The target is a CHCH domain-containing protein from Mesangiospermae.

Target sequence: MGNTVDAAGNPIPTSAVLMAASKHIATRCRDENVAFLKCKKDDPNPEKCLDKGHQVTRCVLSLLKDLHQRCTKEMDAYAGCMYYHTNEFELCRKEQKEFEKACPL

Starting binder sequence: MKLEKKLEKKFEKVMKKNDEDKKEALKELKKFLKKLEKKFKKDKKLYKIFKNLSKFVKQALDYGDDKQIEDFVIFLIVFFYWEIDNLQ

Backbone model:
């Protein structure tokens, strides 16, 4: 409960939550992820890429909230399984299957 | 060369490869991440980051098409920076 959702019920971007939603993030936030990496490659100064990092964070948090609203039970089960098993994908395939069925990529 | 730069070069290698070579590049990346995992056993934060990255790469080897692998690898680099606190 406290490591996958906050007190308001919003998903916390812990490693378990990010890894559970990783396929969705990779697909739907691709443009923001690419822009951030291009910035890091061109300008290694951390301050130069803060805006692009913020854009990634905004996309990811918005997507996690959307997934959680549409697939509350399935997302909580998958992220909770990942948290319990220290991010072992192979131990959470049942939960992954149900989550991806409820919220397709 | 800095650790971040070495890791970025391995990610870029996966990004530049065609379908057949992407899986081999992912296997090389996984080997590199396992080396880093062992090297930083005593650094609790880095150990967990490299362990999680290794699990991500293992998952990516199960993907069926090149675009899924590419999108996923792009996110792996972002996930690395997220965990290092560049995006927190």
């Amino acid at each position: 409960m406290g490591n996958t959702v906050d007190a308001a019920g919003n998903p916390i971007p812990t490693s378990a939550v990010l890894m559970a939603a990783s396929k969705h993030i990779a697909t739907r936030c691709r443009d923001e992820n690419v822009a951030f990496l291009k910035c890091k490659k061109d300008d290694p100064n951390p301050e130069k890429c803060l805006d692009k990092g913020h854009q990634v964070t905004r996309c990811v948090l918005s997507l996690l909230k959307d997934l959680h609203q549409r697939c509350t039970k399935e997302m909580d089960a998958y992220a909770g399984c990942m948290y319990y098993h220290t991010n072992e994908f192979e131990l959470c395939r049942k939960e992954q299957k149900e989550f991806e069925k409820a919220c397709p990529l | 060369m800095k650790l971040e730069k070495k890791l970025e070069k391995k990610f870029e290698k996966v990004m530049k490869k065609n379908d057949e070579d992407k899986k081999e590049a992912l296997k090389e990346l996984k080997k590199f991440l396992k080396k880093l995992e062992k090297k930083f056993k005593k650094d609790k934060k880095l150990y967990k980051i490299f362990k999680n990255l290794s699990k991500f790469v293992k998952q990516a080897l199960d993907y069926g098409d090149d675009k899924q692998i590419e999108d996923f690898v792009i996110f792996l680099i972002v996930f690395f920076y997220w965990e290092i606190d560049n995006l927190q």

All structures and binding changes described here were predicted by computation, not observed in experiments.

## Step 1: D71V

D71V was predicted to impair binding severely. In the starting design, Asp71 on the binder's fourth helix lay against the target's Ala26 and formed a salt bridge with its Arg30. With valine there, the binder could not be placed reliably on the target. Losing the charge pair was the likely cause, and the starting design remained the baseline.

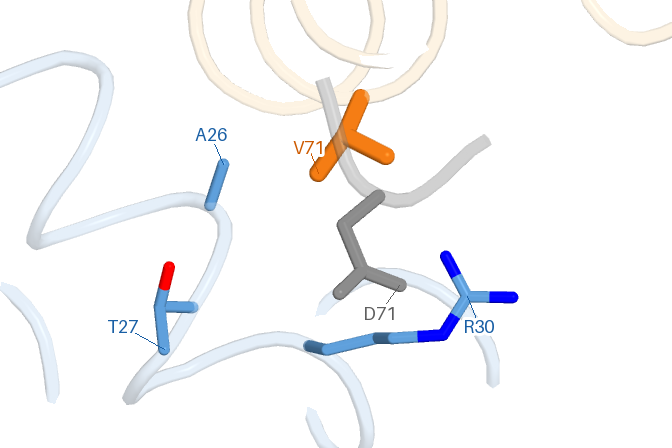
D71V beside target Ala26, Thr27 and Arg30, with the old side chain gray, the new one orange and target residues blue. Each close-up shows one of several predicted models, with close polar atoms joined by dashes; the discussion ignores those that don't recur across predictions.

## Step 2: V78E

A large reduction in affinity was expected from V78E. Val78, on binder helix 4, had rested against target Asn33 and Leu37, whereas the glutamate met Val56. Salt bridges from binder Glu12 to target Lys41 and from binder Asp62 to target Arg93 also disappeared. A longer, charged side chain probably suited this largely nonpolar patch poorly and shifted the binder.

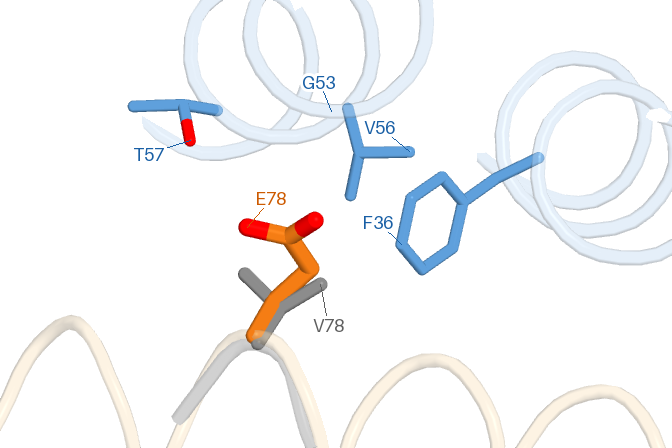
V78E near target Phe36, Gly53, Val56 and Thr57, with the old binder superimposed on the new pose.

## Step 3: K58H

K58H was predicted to impair binding. Lys58, on binder helix 3, had formed a salt bridge with target Glu90. Histidine made a hydrogen bond there instead and leaned on target Phe89, while nearby packing rearranged. Being shorter and mostly uncharged, it was probably a poorer partner for the carboxylate.

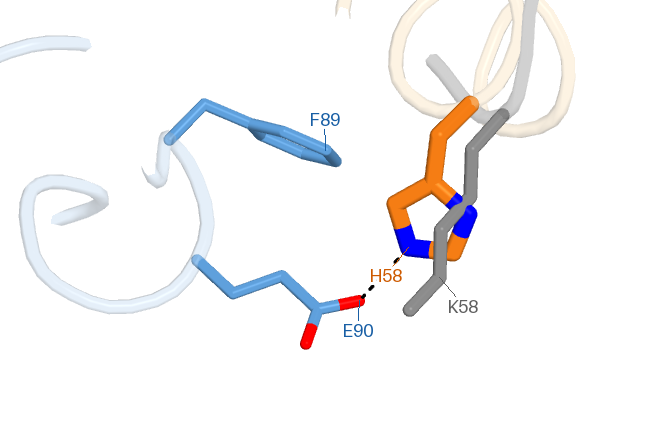
K58H with target Phe89 and Glu90.

## Step 4: N86L

N86L was expected to enhance affinity. Asn86, in the binder's C-terminal loop, had no persistent contact with the target, and leucine only grazed target Phe36 and Lys40. Binder Ile74 meanwhile lost touch with target Leu37. Extra nonpolar surface at the rim may have helped, but the contacts did not clearly explain the gain. The mutation was carried forward into the new baseline.

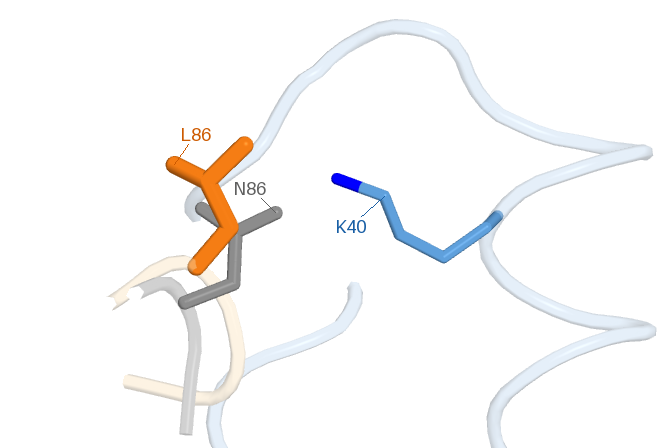
N86L beside target Lys40.

## Step 5: L87Q

Next door, L87Q was predicted to impair binding relative to the new baseline. The binder's Leu87 had nestled against target Phe36 and Gly53, but glutamine found no lasting partner. A polar amide presumably had less to gain than leucine from leaving water for that surface.

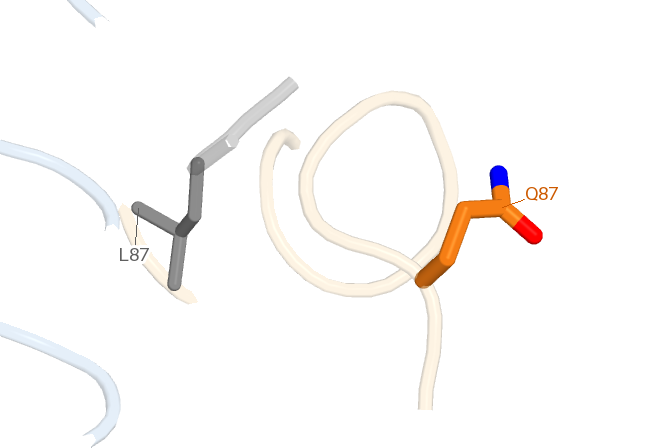
L87Q, with the old binder superimposed on the new pose.

## Step 6: E70Q

Reduced affinity was expected with E70Q. Glu70, on binder helix 4, had paired with target Arg30, and its neutral counterpart made no sustained contact. Because the two side chains are nearly the same shape, the result pointed to charge, echoing the loss of the neighboring Asp71.

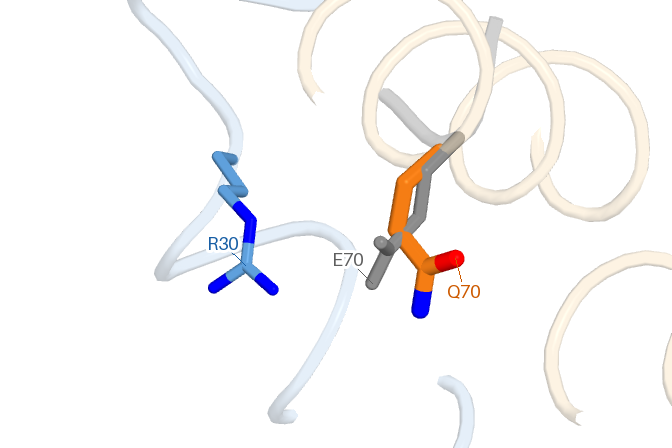
E70Q with target Arg30.

## Step 7: L87V

L87V was predicted to impair binding. Valine in the binder's terminal loop still touched target Phe36 and Gly53 and added Val56, while binder Ile74 regained target Leu37. The contacts therefore did not account for the loss. Taken with the glutamine result, it suggested that leucine's shape mattered as well as its nonpolar character.

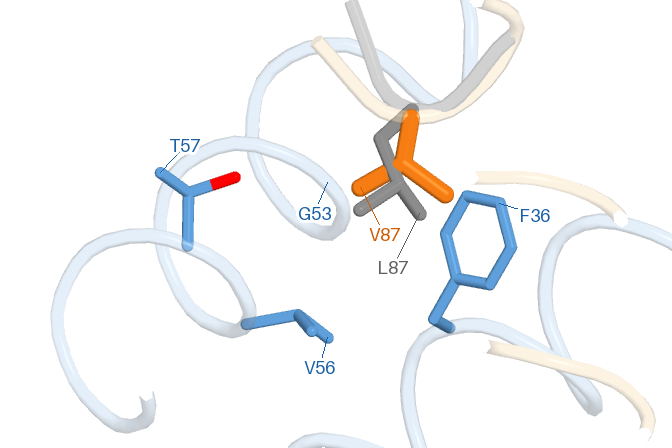
L87V among target Phe36, Gly53, Val56 and Thr57.

## Step 8: F56Y

F56Y was expected to reduce affinity sharply. Phe56, on binder helix 3, had sat among target Met19, Ser22 and Phe89. Tyrosine kept Met19 and Ser22 but lost Phe89, and the hydrogen bond from binder Gln59 to target Arg93 went too. The added hydroxyl was probably hard to accommodate in this mostly hydrophobic site.

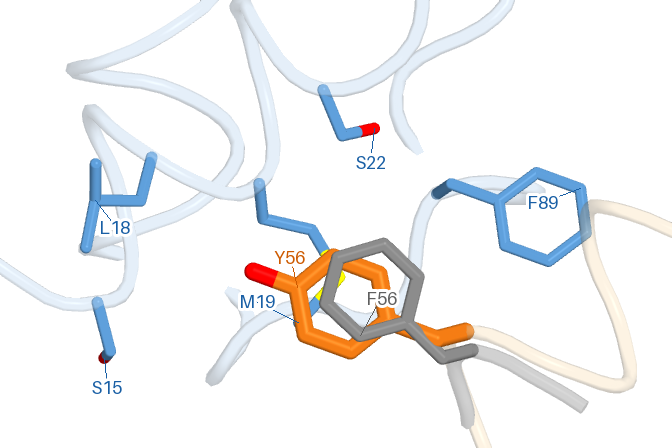
F56Y with target Ser15, Leu18, Met19, Ser22 and Phe89.

## Step 9: Y81F

Removing a hydroxyl through Y81F was predicted to impair binding. At this position on binder helix 4, either ring lay against target Phe36, Leu37 and Lys40, so the contacts left the difference unexplained. Tyrosine may simply have been better suited to a partly solvated spot beside a lysine.

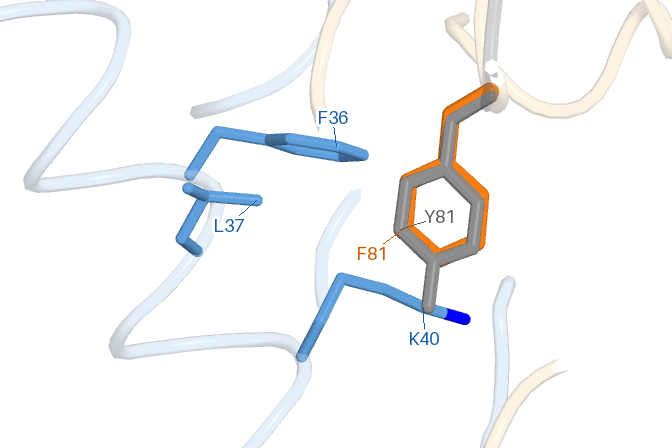
Y81F against target Phe36, Leu37 and Lys40.

## Step 10: Q68L

Q68L left the expected affinity essentially unchanged. Gln68, on binder helix 4, had only brushed target Lys23 and Leu105, and leucine made similarly glancing contact with Lys23 and Thr27. There seemed to be little surface for a hydrophobic group to bury, and the baseline kept glutamine.

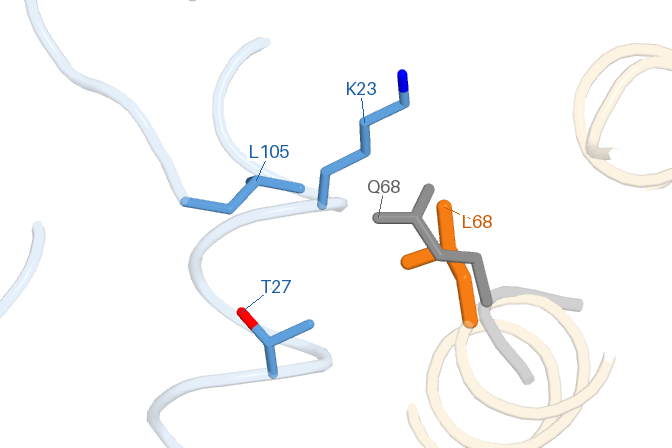
Q68L near target Lys23, Thr27 and Leu105.

## Step 11: N52D

No appreciable change in binding was predicted for N52D. Like asparagine, aspartate on binder helix 3 touched target Met19 and hydrogen-bonded to Asn87. Elsewhere, binder Lys5 and Lys48 gained hydrogen bonds to the target's Lys40 backbone and Ser15, respectively, while binder Leu87 left target Gly53. The similarly shaped side chains appeared interchangeable, and the mutation was not kept.

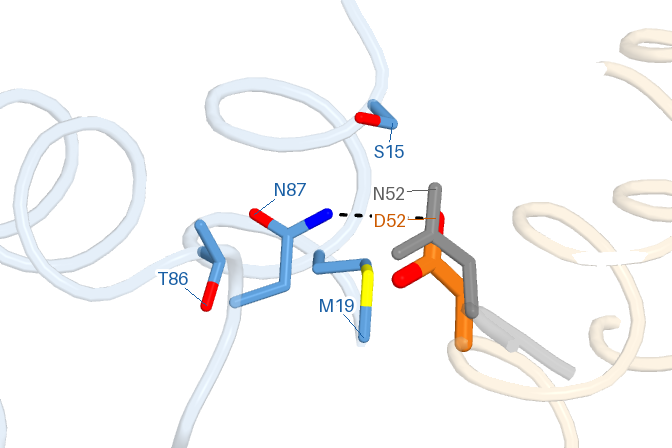
N52D with target Ser15, Met19, Thr86 and Asn87.

## Step 12: F79V

F79V was predicted to impair binding greatly. Phe79 had reached from binder helix 4 to target Ser15, Leu18 and Met19, and valine held on to none of them. Binder Leu87 also came away from target Phe36 and Gly53. The much smaller side chain likely left a gap in the hydrophobic center of the interface.

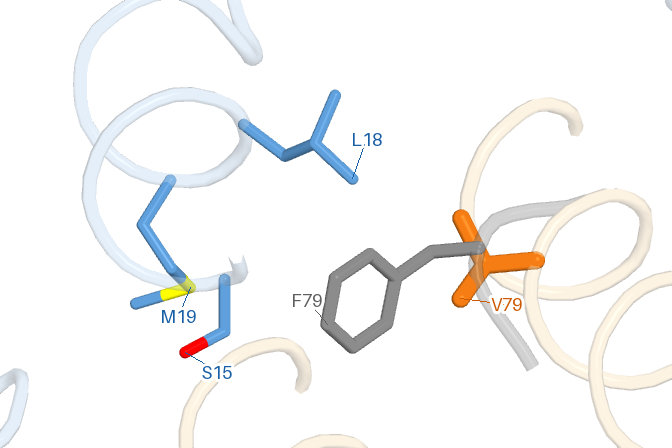
F79V with target Ser15, Leu18 and Met19.

## Step 13: Q59D

Affinity was expected to hold steady with Q59D. On binder helix 3, aspartate preserved the contact with target Phe89 and replaced glutamine's hydrogen bond to Arg93 with a salt bridge. However, binder Asp62 lost its own bridge to that arginine. One charge pair seems to have been traded for another, and the baseline stood.

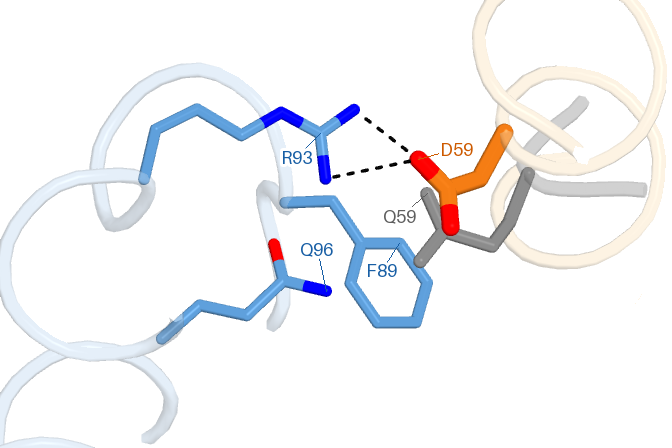
Q59D near target Phe89, Arg93 and Gln96.

## Step 14: F79L

F79L was expected to reduce affinity. Leucine at this helix 4 position retained target Leu18 but not Ser15 or Met19, and binder Leu87 slipped off target Gly53. The penalty was milder than with valine, consistent with leucine filling part of the space the aromatic ring had occupied.

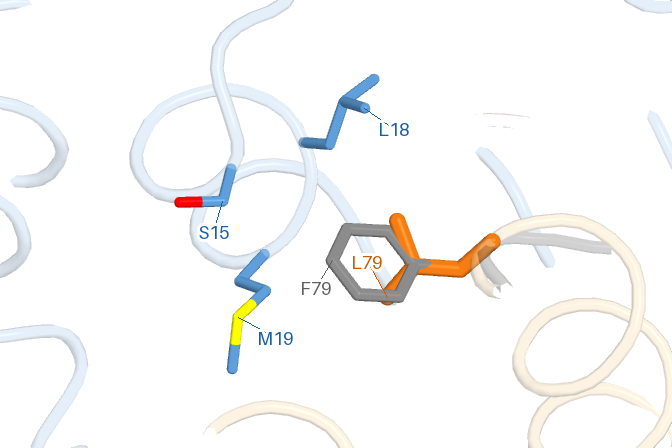
F79L beside target Ser15, Leu18 and Met19.

## Step 15: F56M

F56M was predicted to improve binding. Methionine on binder helix 3 still spanned target Met19 and Phe89, though it gave up Ser22. Around it, binder Lys55 shifted its packing from target Asn87 to Phe89, binder Phe72 gained target Ala26, and binder Phe79 lost target Ser15. Binder Lys5 also hydrogen-bonded to the target's Lys40 backbone. A flexible nonpolar chain may have let the surfaces settle together better than a rigid ring did. F56M joined N86L in the baseline.

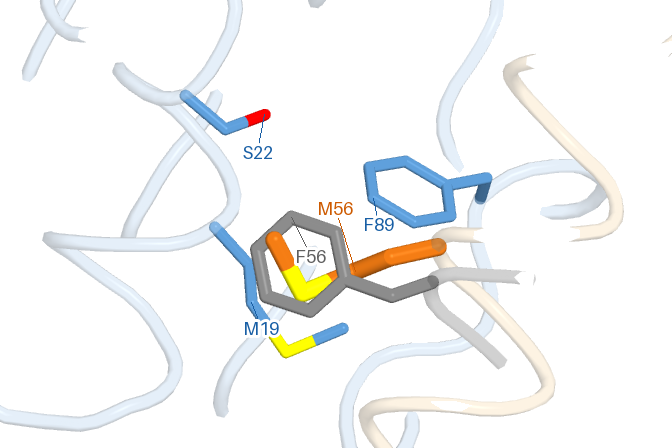
F56M among target Met19, Ser22 and Phe89.

## Step 16: V78T

Against that baseline, V78T was expected to reduce affinity substantially. Threonine on binder helix 4 touched target Asn33 just as valine had, and the loss of binder Lys5's hydrogen bond to target Lys40 hardly explained so large an effect. Since threonine nearly matches valine in shape, and glutamate had also fared badly, the likeliest cause was the cost of burying a polar group.

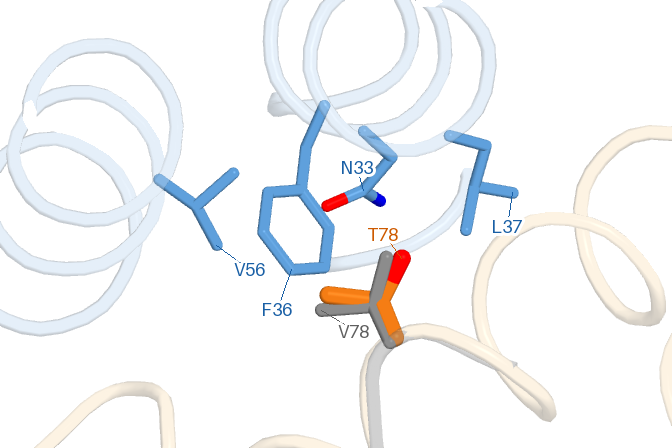
V78T with target Asn33, Phe36, Leu37 and Val56.

## Step 17: Q68E

Q68E made little difference to predicted binding. The binder's glutamate formed a salt bridge with target Lys23, where glutamine had only skimmed Lys23 and Leu105. At the edge of the interface, competition from water may have offset the new attraction. The mutation was not carried forward.

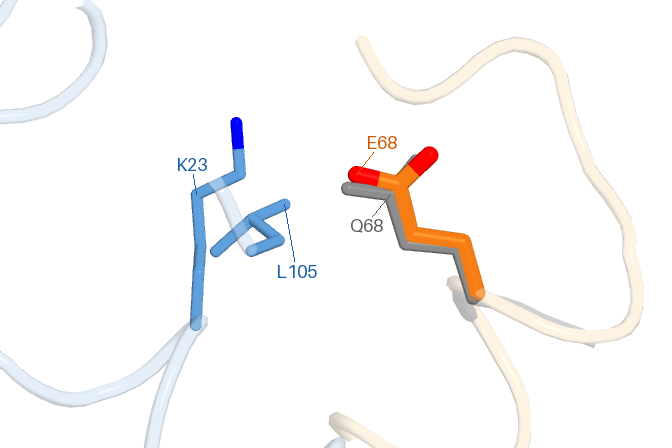
Q68E near target Lys23 and Leu105.

## Step 18: M56V

A severe impairment of binding was predicted for M56V. Valine on binder helix 3 reached target Met19 but no longer Phe89. Binder Lys55 lost Phe89 as well, binder Tyr63 parted from target Lys23, and binder Asp62 came close to the like-charged target Glu90. Hydrophobicity alone was apparently insufficient without the length to bridge the site.

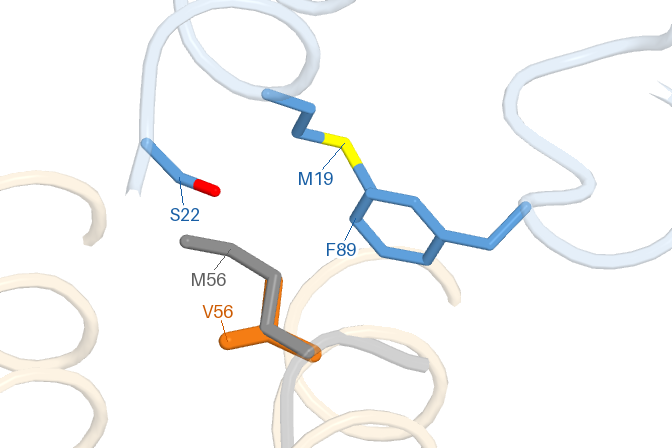
M56V with target Met19, Ser22 and Phe89.

## Step 19: K55Q

K55Q was expected to leave affinity about the same. Lys55, on binder helix 3, had made a salt bridge with target Glu88 and a hydrogen bond to the Thr86 backbone. Glutamine bonded to the target's Phe89 backbone instead, while binder Lys51 took over the pairing with Glu88 and Thr86. That neighbor probably compensated, and the baseline retained Lys55.

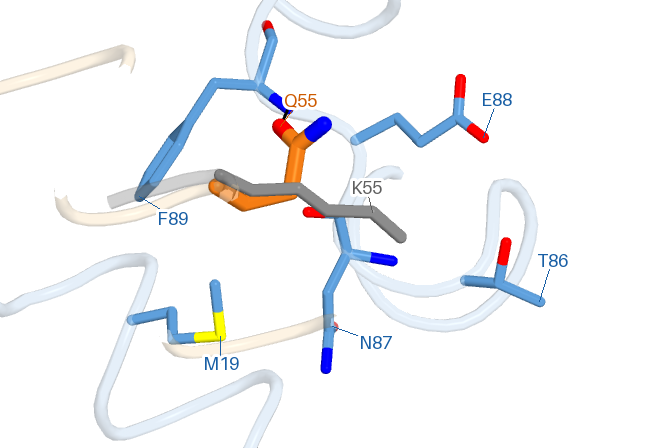
K55Q with target Met19, Thr86, Asn87, Glu88 and Phe89.

## The final design and what the target wants

The best design carried F56M+N86L. It was predicted to bind far better than the starting design, with a confidently modelled interface.

Final binder sequence: MKLEKKLEKKFEKVMKKNDEDKKEALKELKKFLKKLEKKFKKDKKLYKIFKNLSKMVKQALDYGDDKQIEDFVIFLIVFFYWEIDLLQ

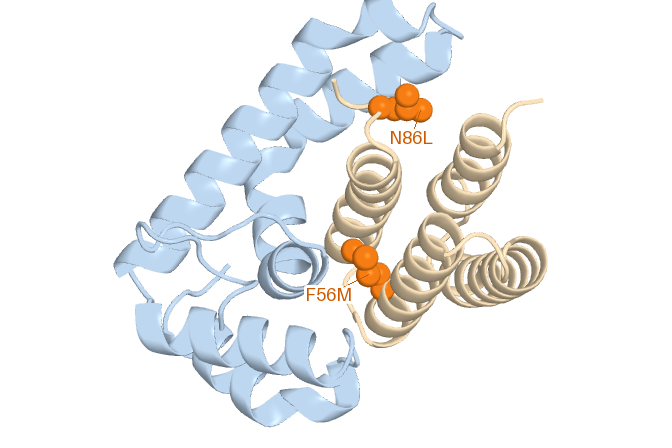
The whole final complex, with the target pale blue, the binder pale orange and the side chains of F56M+N86L as orange spheres.

The predictions favored a closely fitted hydrophobic center on binder helices 3 and 4. Position 56 needed a nonpolar side chain long enough to reach target Met19 and Phe89, with methionine the best of those tried. Position 79 did best with phenylalanine against target Leu18 and Met19, and position 78 with nonpolar valine. Binder Phe75 and Trp82 also lay in this interface, though neither was varied. Near target Phe36 and Lys40, the preference was for tyrosine at binder position 81 and leucines at 86 and 87.

Around that center, the predictions favored complementary charge: acidic residues at binder positions 70 and 71 for target Arg30, and lysine at 58 for target Glu90. Binder positions 52, 55, 59 and 68 tolerated the substitutions tried, and new salt bridges from 59 or 68 brought no expected gain. The changes to avoid were removing the charges at 58, 70 or 71, introducing polar groups at 56, 78 or 87, dropping the hydroxyl at 81, shrinking the side chain at 79, and shortening 56 or 87 to valine.